# A nanobody against an Aeromonas DUF2314 protein

The starting design is a 124-residue nanobody that lies across several strands and adjoining loops of its target, a DUF2314 domain-containing protein from Aeromonas.

Target sequence: MKPYKLTNAEEKAAAFPNTFKLPDAEARASLGPGIYAKLGFEPCIENCPTERMWVLVLNRLEGQPYLYEGILKNDPEFFPPEMLSCYDVVHFSPEHILDILRP

Starting binder: EVQLVESGGGVVQPGGSLRLSCAASGFTLSGRAIYWYRQAAGIERELIASIIKDDKKYYVDSVKGRFTISRDNSENTMYLQMNSLRAEDTGLYYCTAEKRLKLGEFRGDADDYWGQGTLVTVSS

Backbone model:
């Protein structure tokens, strides 16, 4: 049971095209291990804001509802540690990616 | 001062094995996320193995079943056991140990401790 939902970045960019710029769809679909993806974490707790945090990609997943498996690389500000902490496993797909950083 | 020093690289034939060591000084490895990366000539550095919280281990598909990452806290050393080596495993191997990222800020690998690398050559 996840204590959060991931922001659908593609929907946000479509709804607010002057505010959100996303990496190309091809770039978002072709991440590999060691690449960072920025995701929006929407808490399932009332009155907690969405946090945009970085996830280090560990693996691509095949035949799963998500394309990527990674680990959170920020300490959340608004999540209690028992709900979401640095190094927690995060599963996500290209539509969730707000930004990419290649180290 | 803080250092990670890799050792154990060398020349090996395909199918052979090597064990890389990475000794930490000036800080403790215990409780930290630790990683091995490799870089072949002409391509980007690639994450290949990780130990994160609760000693959970991750490997990229190309090394899964052949490589094992481990840590010995009493020796303050991390290891990469490399078995069934292939020519495509040739490259410079780096160990890393993590400093935490600041809240809401990303600074890439600059915040990690990094070794200087040890060369692994797999050739007949």
């Amino acid at each position: 049971m996840k204590p959060y939902k991931l922001t659908n970045a593609e929907e946000k960019a479509a709804a607010f095209p002057n505010t959100f710029k996303l990496p190309d769809a091809e770039a978002r679909a072709s991440l590999g291990p060691g690449i960072y993806a920025k995701l929006g974490f929407e808490p399932c707790i009332e009155n907690c804001p969405t946090e945009r945090m970085w996830v280090l990609v560990l693996n691509r997943l095949e035949g799963q509802p998500y394309l990527y498996e990674g680990i959170l690389k920020n300490d959340p500000e608004f999540f209690p540690p028992e709900m979401l902490s640095c190094y927690d496993v995060v599963h996500f797909s290209p539509e969730h990616i707000l930004d990419i950083l290649r180290p | 001062e803080v250092q990670l020093v890799e050792s154990g690289g060398g020349v090996v034939q395909p199918g052979g094995s090597l064990r890389l060591s990475c000794a930490a000084s000036g800080f403790t490895l215990s409780g930290r996320a630790i990683y091995w990366y490799r870089q072949a000539a002409g391509i980007e550095r690639e994450l290949i193995a990780s130990i994160i919280k609760d000693d959970k281990k991750y490997y990229v598909d190309s090394v899964k079943g052949r490589f094992t990452i481990s840590r010995d806290n009493s020796e303050n050393t991390m290891y990469l056991q490399m078995n069934s080596l292939r020519a495509e495993d040739t490259g410079l191997y780096y160990c890393t140990a993590e400093k935490r990222l600041k809240l809401g800020e990303f600074r890439g690998d600059a915040d990690d401790y990094w070794g200087q690398g040890t060369l692994v050559t797999v050739s007949s």

Numbering is sequential along each chain and follows no antibody scheme. All structures here are computed models, and the binding outcomes are predictions drawn from them, not measurements.

The binder's framework residues L47 and V60 meet the target around P33. In CDR1, A33 rests on target Y87 and Y35 on target L56. CDR2 places I52 against target I71 and Y58 against target L58, while its K53 pairs with target D88. In CDR3, E98 engages target K73 and Y87, and F106 lies against target Y36, W54 and L101.

Each step alters the template, meaning the best design so far.

## CDR2 and CDR1 along the strands

Step 1 is K56R, in CDR2. Relative to the template, it is predicted to disfavor complex formation. The lysine has no stable target contact, and the arginine variant cannot be placed with confidence, so contacts do not explain the loss. K56 stays.

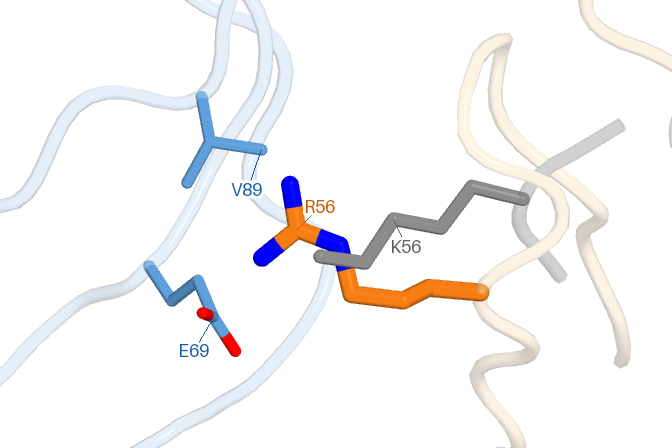
K56R near target E69 and V89, with the old side chain gray, the new one orange and target residues blue. Dashes in these pictures mark polar contacts in a single prediction; a bond that most other predictions lack is treated as absent in the text.

Step 2 is Y35M, in CDR1. As far as predicted binding goes, it is neutral. Methionine covers target L56 as tyrosine does, suggesting that this contact needs no ring. CDR2 gains contacts while binder E98 loses its polar bonds. The template keeps Y35.

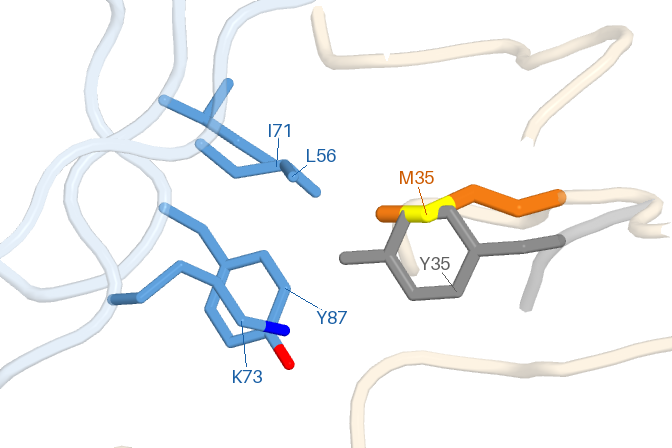
Y35M with target L56, I71, K73 and Y87.

## CDR3 around target K73 and D75

In step 3, E98D appears highly beneficial to binding in the model. Aspartate keeps the salt bridge to target K73 and the hydrogen bond to target Y87, but no longer presses against that ring. Binder L47 gains a backbone hydrogen bond with target P33 and binder Y37 reaches target G34, although CDR3 gives up some packing. The shorter acid may let this template settle more comfortably. E98D is carried forward.

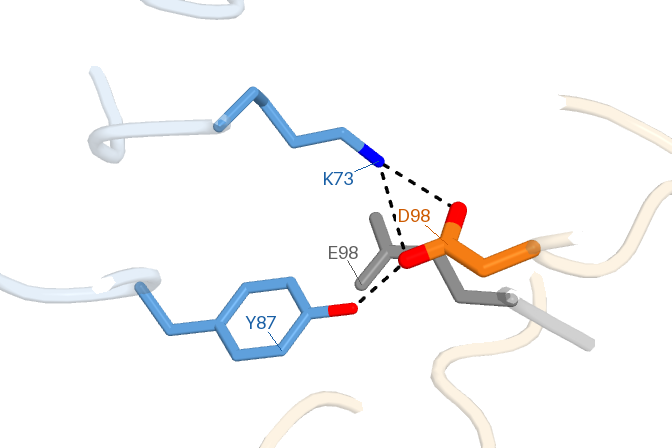
E98D with target K73 and Y87.

In the L103Y variant of step 4, the binder's predicted hold on the target is unchanged. In this template, leucine lies against target K73, C86 and Y87. Tyrosine instead meets target E51, M53, P76 and E77 as the binder shifts, with a backbone bond to target D75 in both cases. Gains in CDR2 may offset losses in the framework. L103 stays.

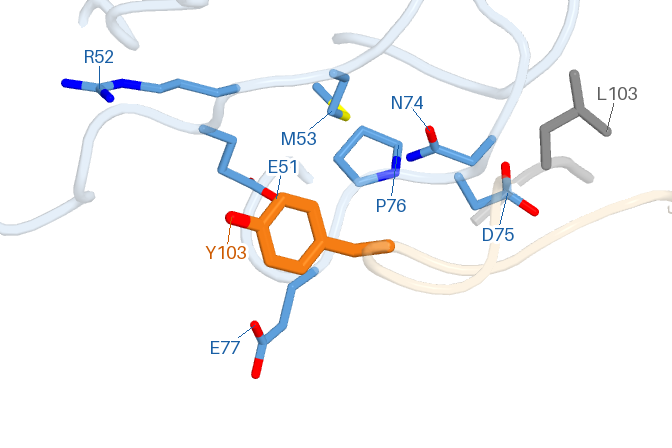
L103Y, with the old binder laid onto the new pose, near target E51, M53, D75, P76 and E77.

Step 5 combines D98P and G104Y, and this variant is expected to bind less avidly than the template. Proline contacts target Y87 but cannot form the salt bridge to K73. Tyrosine loses glycine's backbone bond to target N74 and finds no lasting partner, and the pose moves. Either substitution could be responsible, and neither is kept.

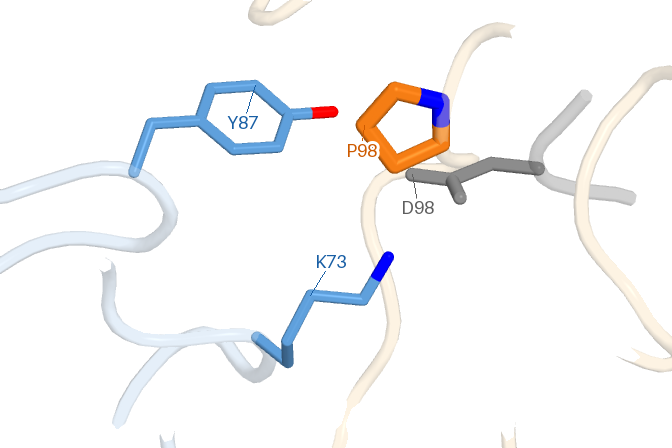
D98P with target K73 and Y87.

Step 6 is D112Q, late in CDR3. Relative to the template, it is predicted to favor complex formation. Aspartate's hydrogen bond to target Y36 goes, and glutamine only grazes Y36 and K73. Elsewhere, backbone bonds form from binder Y59 to target N59 and from binder G104 to target D75, and binder F106 regains target L101. The benefit therefore seems indirect. D112Q joins the template.

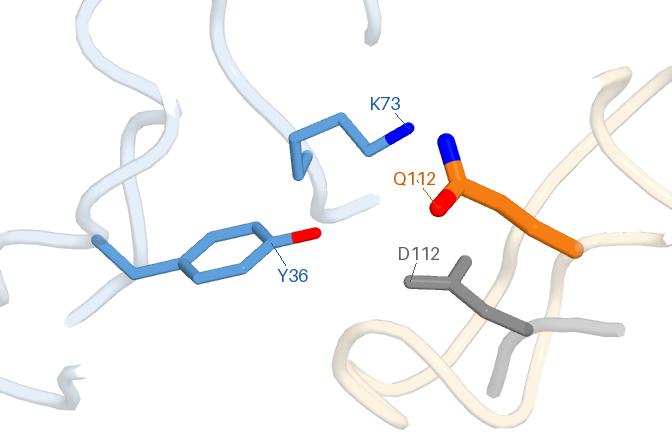
D112Q with target Y36 and K73.

Step 7 pairs D98E with E105G. For predicted binding, the pair is strongly detrimental. Glutamate keeps the bonds to target K73 and Y87, and position 105 only brushes target N74 before and after. However, binder Y59 loses its backbone bond, and binder L103 leaves target K73 and C86. This step alone cannot divide the cost between the substitutions, and both are dropped.

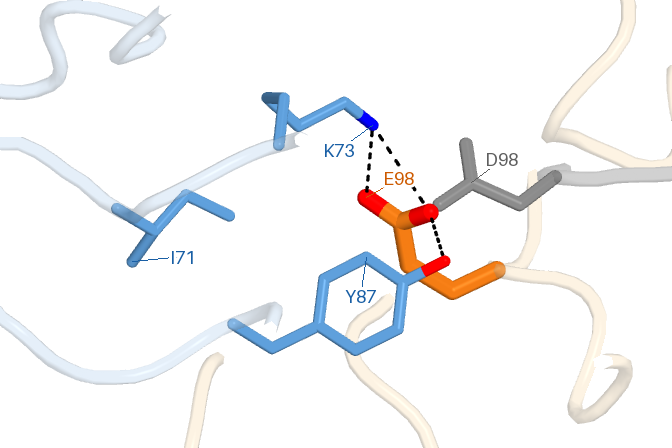
D98E with target I71, K73 and Y87.

In step 8, G104V appears inconsequential for modeled binding. Glycine's backbone bonds to target D75 give way to a glancing contact with N74 and D75, and binder Y59 loses its bond too. These bonds seem dispensable here. G104 stays.

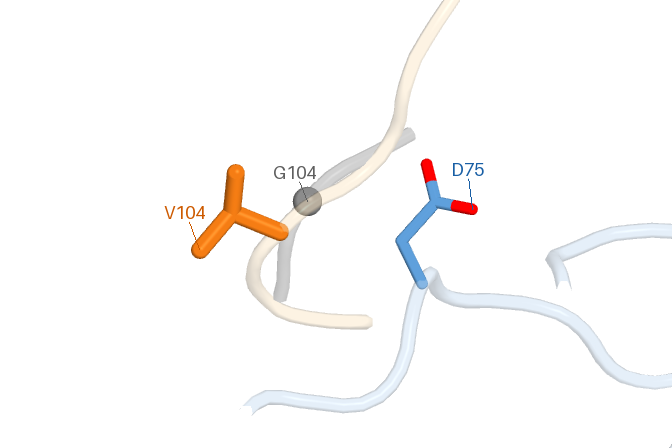
G104V beside target D75.

## The aromatic patch and the CDR2 backbone

With G104H and F106Y together in step 9, the binder's computed hold is unchanged. Histidine, like valine, gives up the backbone bonds to target D75. Tyrosine preserves phenylalanine's packing against target Y36, W54, K73 and L101 and adds a hydrogen bond to Y36, while binder D109 loses its own bond to that residue. Neither substitution is adopted.

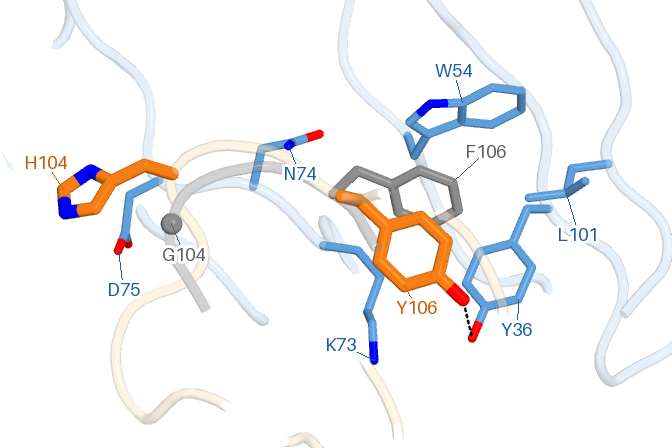
G104H and F106Y with target Y36, W54, K73, N74, D75 and L101.

The Y59F variant of step 10 is expected to bind about as well as the template. This CDR2 residue bonds to target N59 through its backbone, so removing the side-chain hydroxyl leaves the contact intact. Y59 stays.

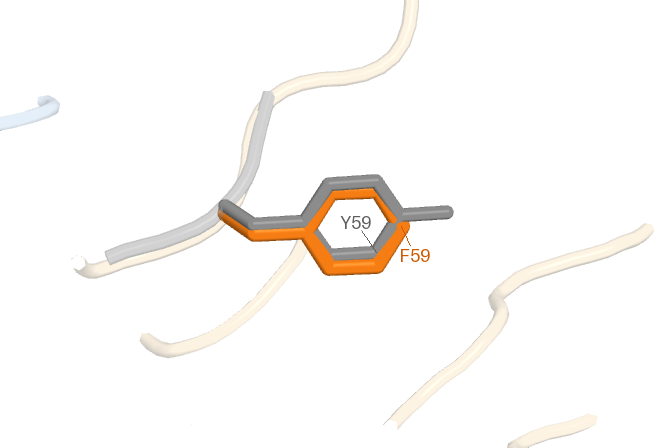
Y59F, with no target residue close enough to be drawn.

## Side chains facing the target's K73 loop

Step 11 is D98E alone. Relative to the template, it is predicted to disfavor complex formation. The salt bridge to target K73 survives, but packing against target Y87 replaces the hydrogen bond to it. Binder Y35 and L103 also lose contact with K73, suggesting that the longer acid disturbs its neighbors in this template. The loss is smaller than in step 7, so E105G probably adds to the cost there. D98 stays.

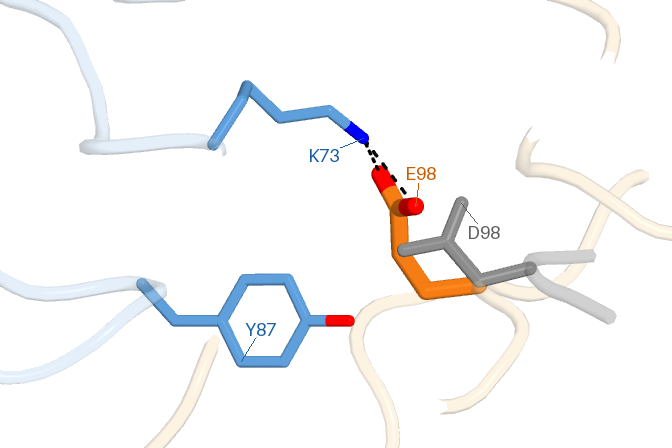
D98E with target K73 and Y87.

Step 12 is K102R, in CDR3. As far as predicted binding goes, it is neutral. Both positive side chains merely skim target D75 without forming a salt bridge, and K102 is retained.

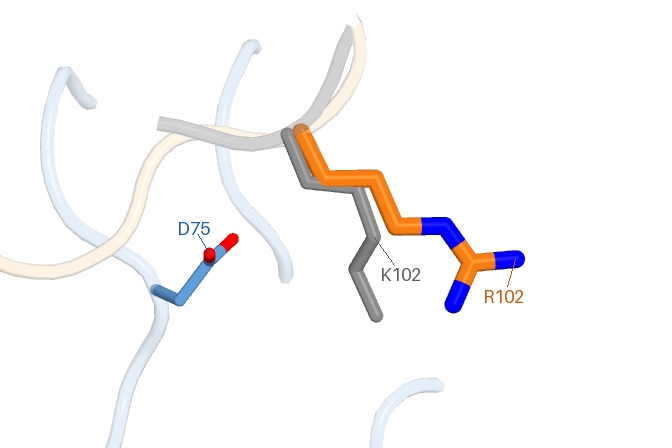
K102R beside target D75.

In step 13, F106Y alone appears inconsequential for computed binding. The ring still lies against target Y36, W54 and K73, though no longer L101. As in step 9, its new hydrogen bond to target Y36 comes with the loss of binder D109's, which may be an even trade. F106 stays.

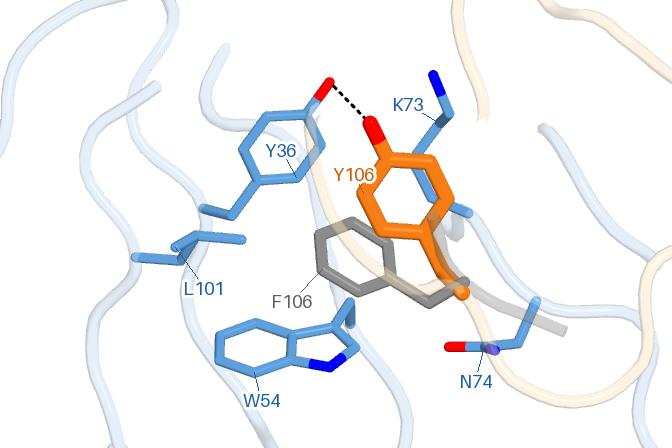
F106Y with target Y36, W54, K73, N74 and L101.

In the Y35R variant of step 14, the binder's predicted hold is much weaker. In this template, the CDR1 tyrosine both covers target L56 and hydrogen-bonds to target K73. Arginine still reaches L56 but brings a positive charge close to that lysine. Since uncharged methionine is tolerated in step 2, repulsion is the likely cause. Y35 stays.

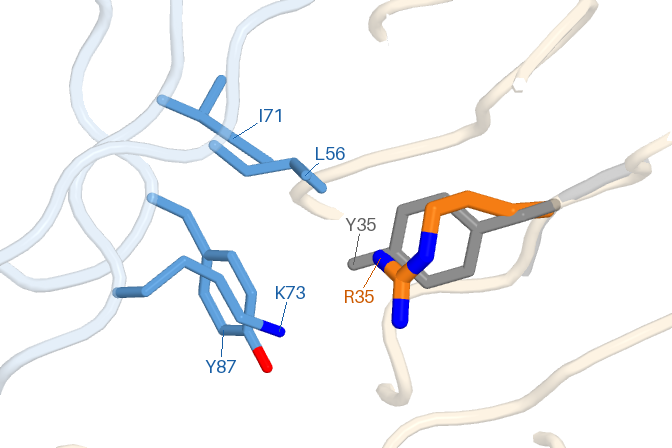
Y35R with target L56, I71, K73 and Y87.

## The hydrophobic strand surface and the CDR3 rim

Step 15 combines Y58L in CDR2 with R100G in CDR3, and the variant is expected to bind more avidly than the template. Tyrosine lies on target L58 and E69, whereas leucine meets a wholly aliphatic group, target L58, I71 and V89. Binder L47 and V60 also reach target L58, and the backbone of binder D61 bonds to target N59, although binder L103 loses packing. Arginine 100 only grazes target Y87, and glycine makes no lasting contact. A better hydrophobic fit is plausible, but neither substitution is tested alone. Both enter the template.

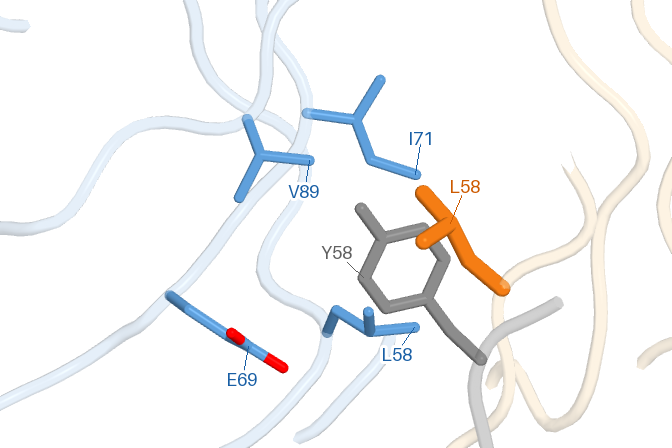
Y58L with target L58, E69, I71 and V89.

Step 16 is Q112L. Relative to the template, it seems to leave modeled complex formation unaffected. Leucine, like glutamine, has only marginal contact with target Y36 and K73, while binder D109 picks up target P103. That two such different side chains perform alike suggests that the gain in step 6 comes from removing aspartate, perhaps its charge. Q112 stays.

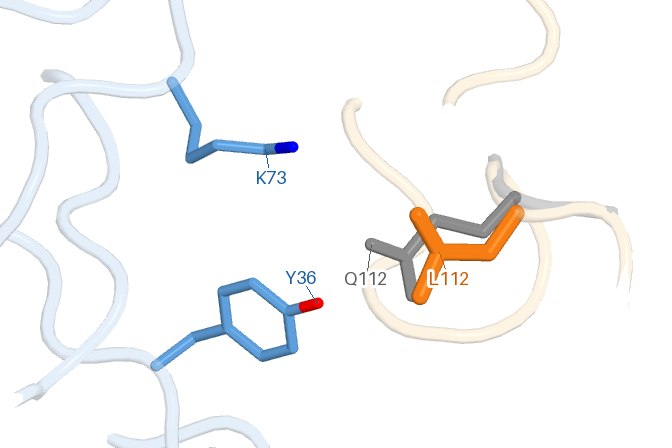
Q112L with target Y36 and K73.

Step 17 applies D98E to the current template. For predicted binding, it is neutral. Glutamate holds both polar bonds to target K73 and Y87 and leans on the Y87 ring, while some contacts elsewhere lapse, including binder K53's salt bridge to target D88. The cost of the longer acid apparently depends on the surrounding design, in a way the contacts do not explain. D98 stays.

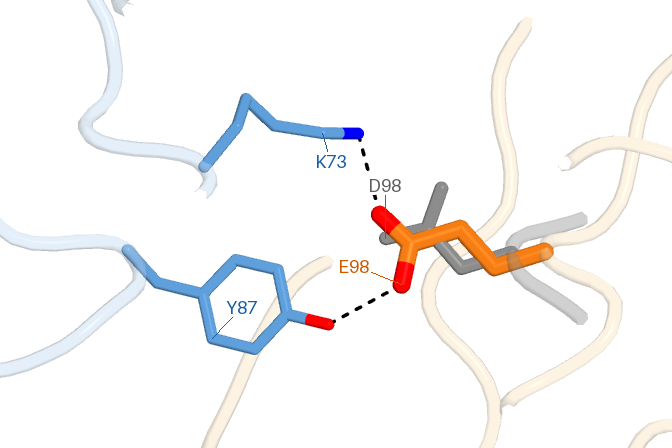
D98E with target K73 and Y87.

In step 18, L101H and L103W together appear inconsequential for predicted binding. Histidine loosens binder L101's contact with target D75. Position 103 has no stable partner in this template, and tryptophan's bulk does not supply one. Both leucines remain.

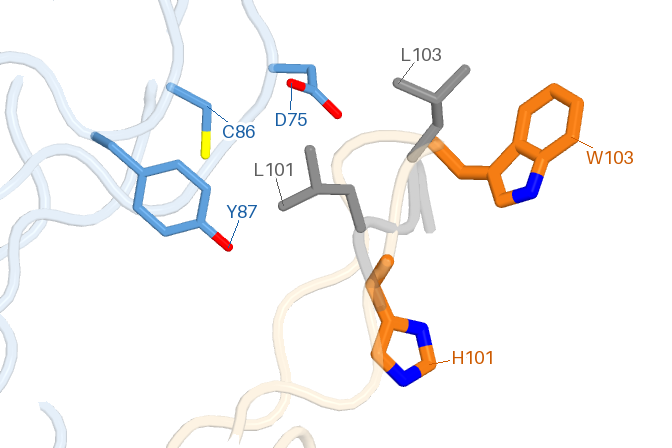
L101H and L103W with target D75, C86 and Y87.

In the I52V variant of step 19, the binder's computed hold is unchanged. Although a carbon smaller, valine at this CDR2 position still reaches target I71 and Y87. Binder L58 loses contact with target L58 at no evident cost. I52 stays.

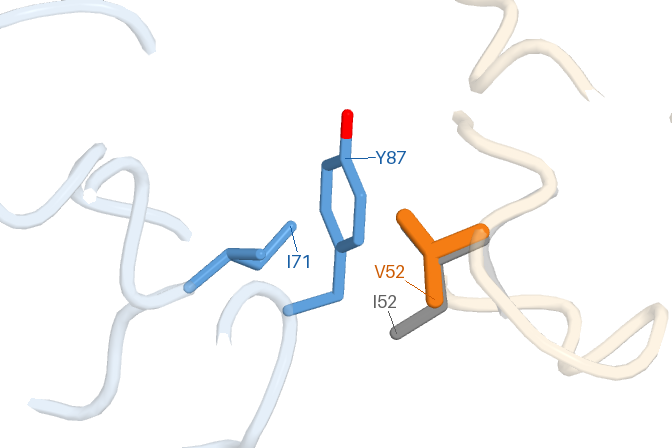
I52V with target I71 and Y87.

## The whole interface

The best design overall is the template from step 15, carrying Y58L, E98D, R100G and D112Q. It is predicted to bind far better than the start, and its interface is modeled with confidence.

Final binder: EVQLVESGGGVVQPGGSLRLSCAASGFTLSGRAIYWYRQAAGIERELIASIIKDDKKLYVDSVKGRFTISRDNSENTMYLQMNSLRAEDTGLYYCTADKGLKLGEFRGDADQYWGQGTLVTVSS

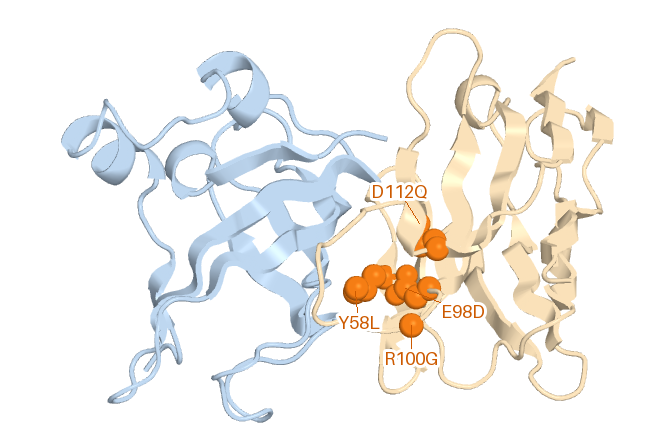
The final complex, with the target pale blue, the binder pale orange and side chains that differ from the start as orange spheres.

The predictions favor a binder that complements target K73 and covers the hydrophobic strand surface nearby. Binder position 98 suits an acid that bonds to target K73 and Y87, with aspartate matching or beating glutamate in every comparison. Position 35 suits an uncharged side chain, tyrosine or methionine, over target L56.

Aliphatic residues at binder positions 47, 52, 58 and 60 cover target P33, L56, L58, I71 and V89, though leucine at 58 is supported only together with glycine at 100. Phenylalanine or tyrosine at 106 serves the target's Y36 and W54 patch, binder K53 pairs with target D88, and an uncharged residue is favored at 112.

The substitutions to avoid are arginine at 35 above all, then arginine at 56 and the pairs D98P with G104Y and D98E with E105G. Larger side chains at binder positions 101 to 104 bring no predicted gain.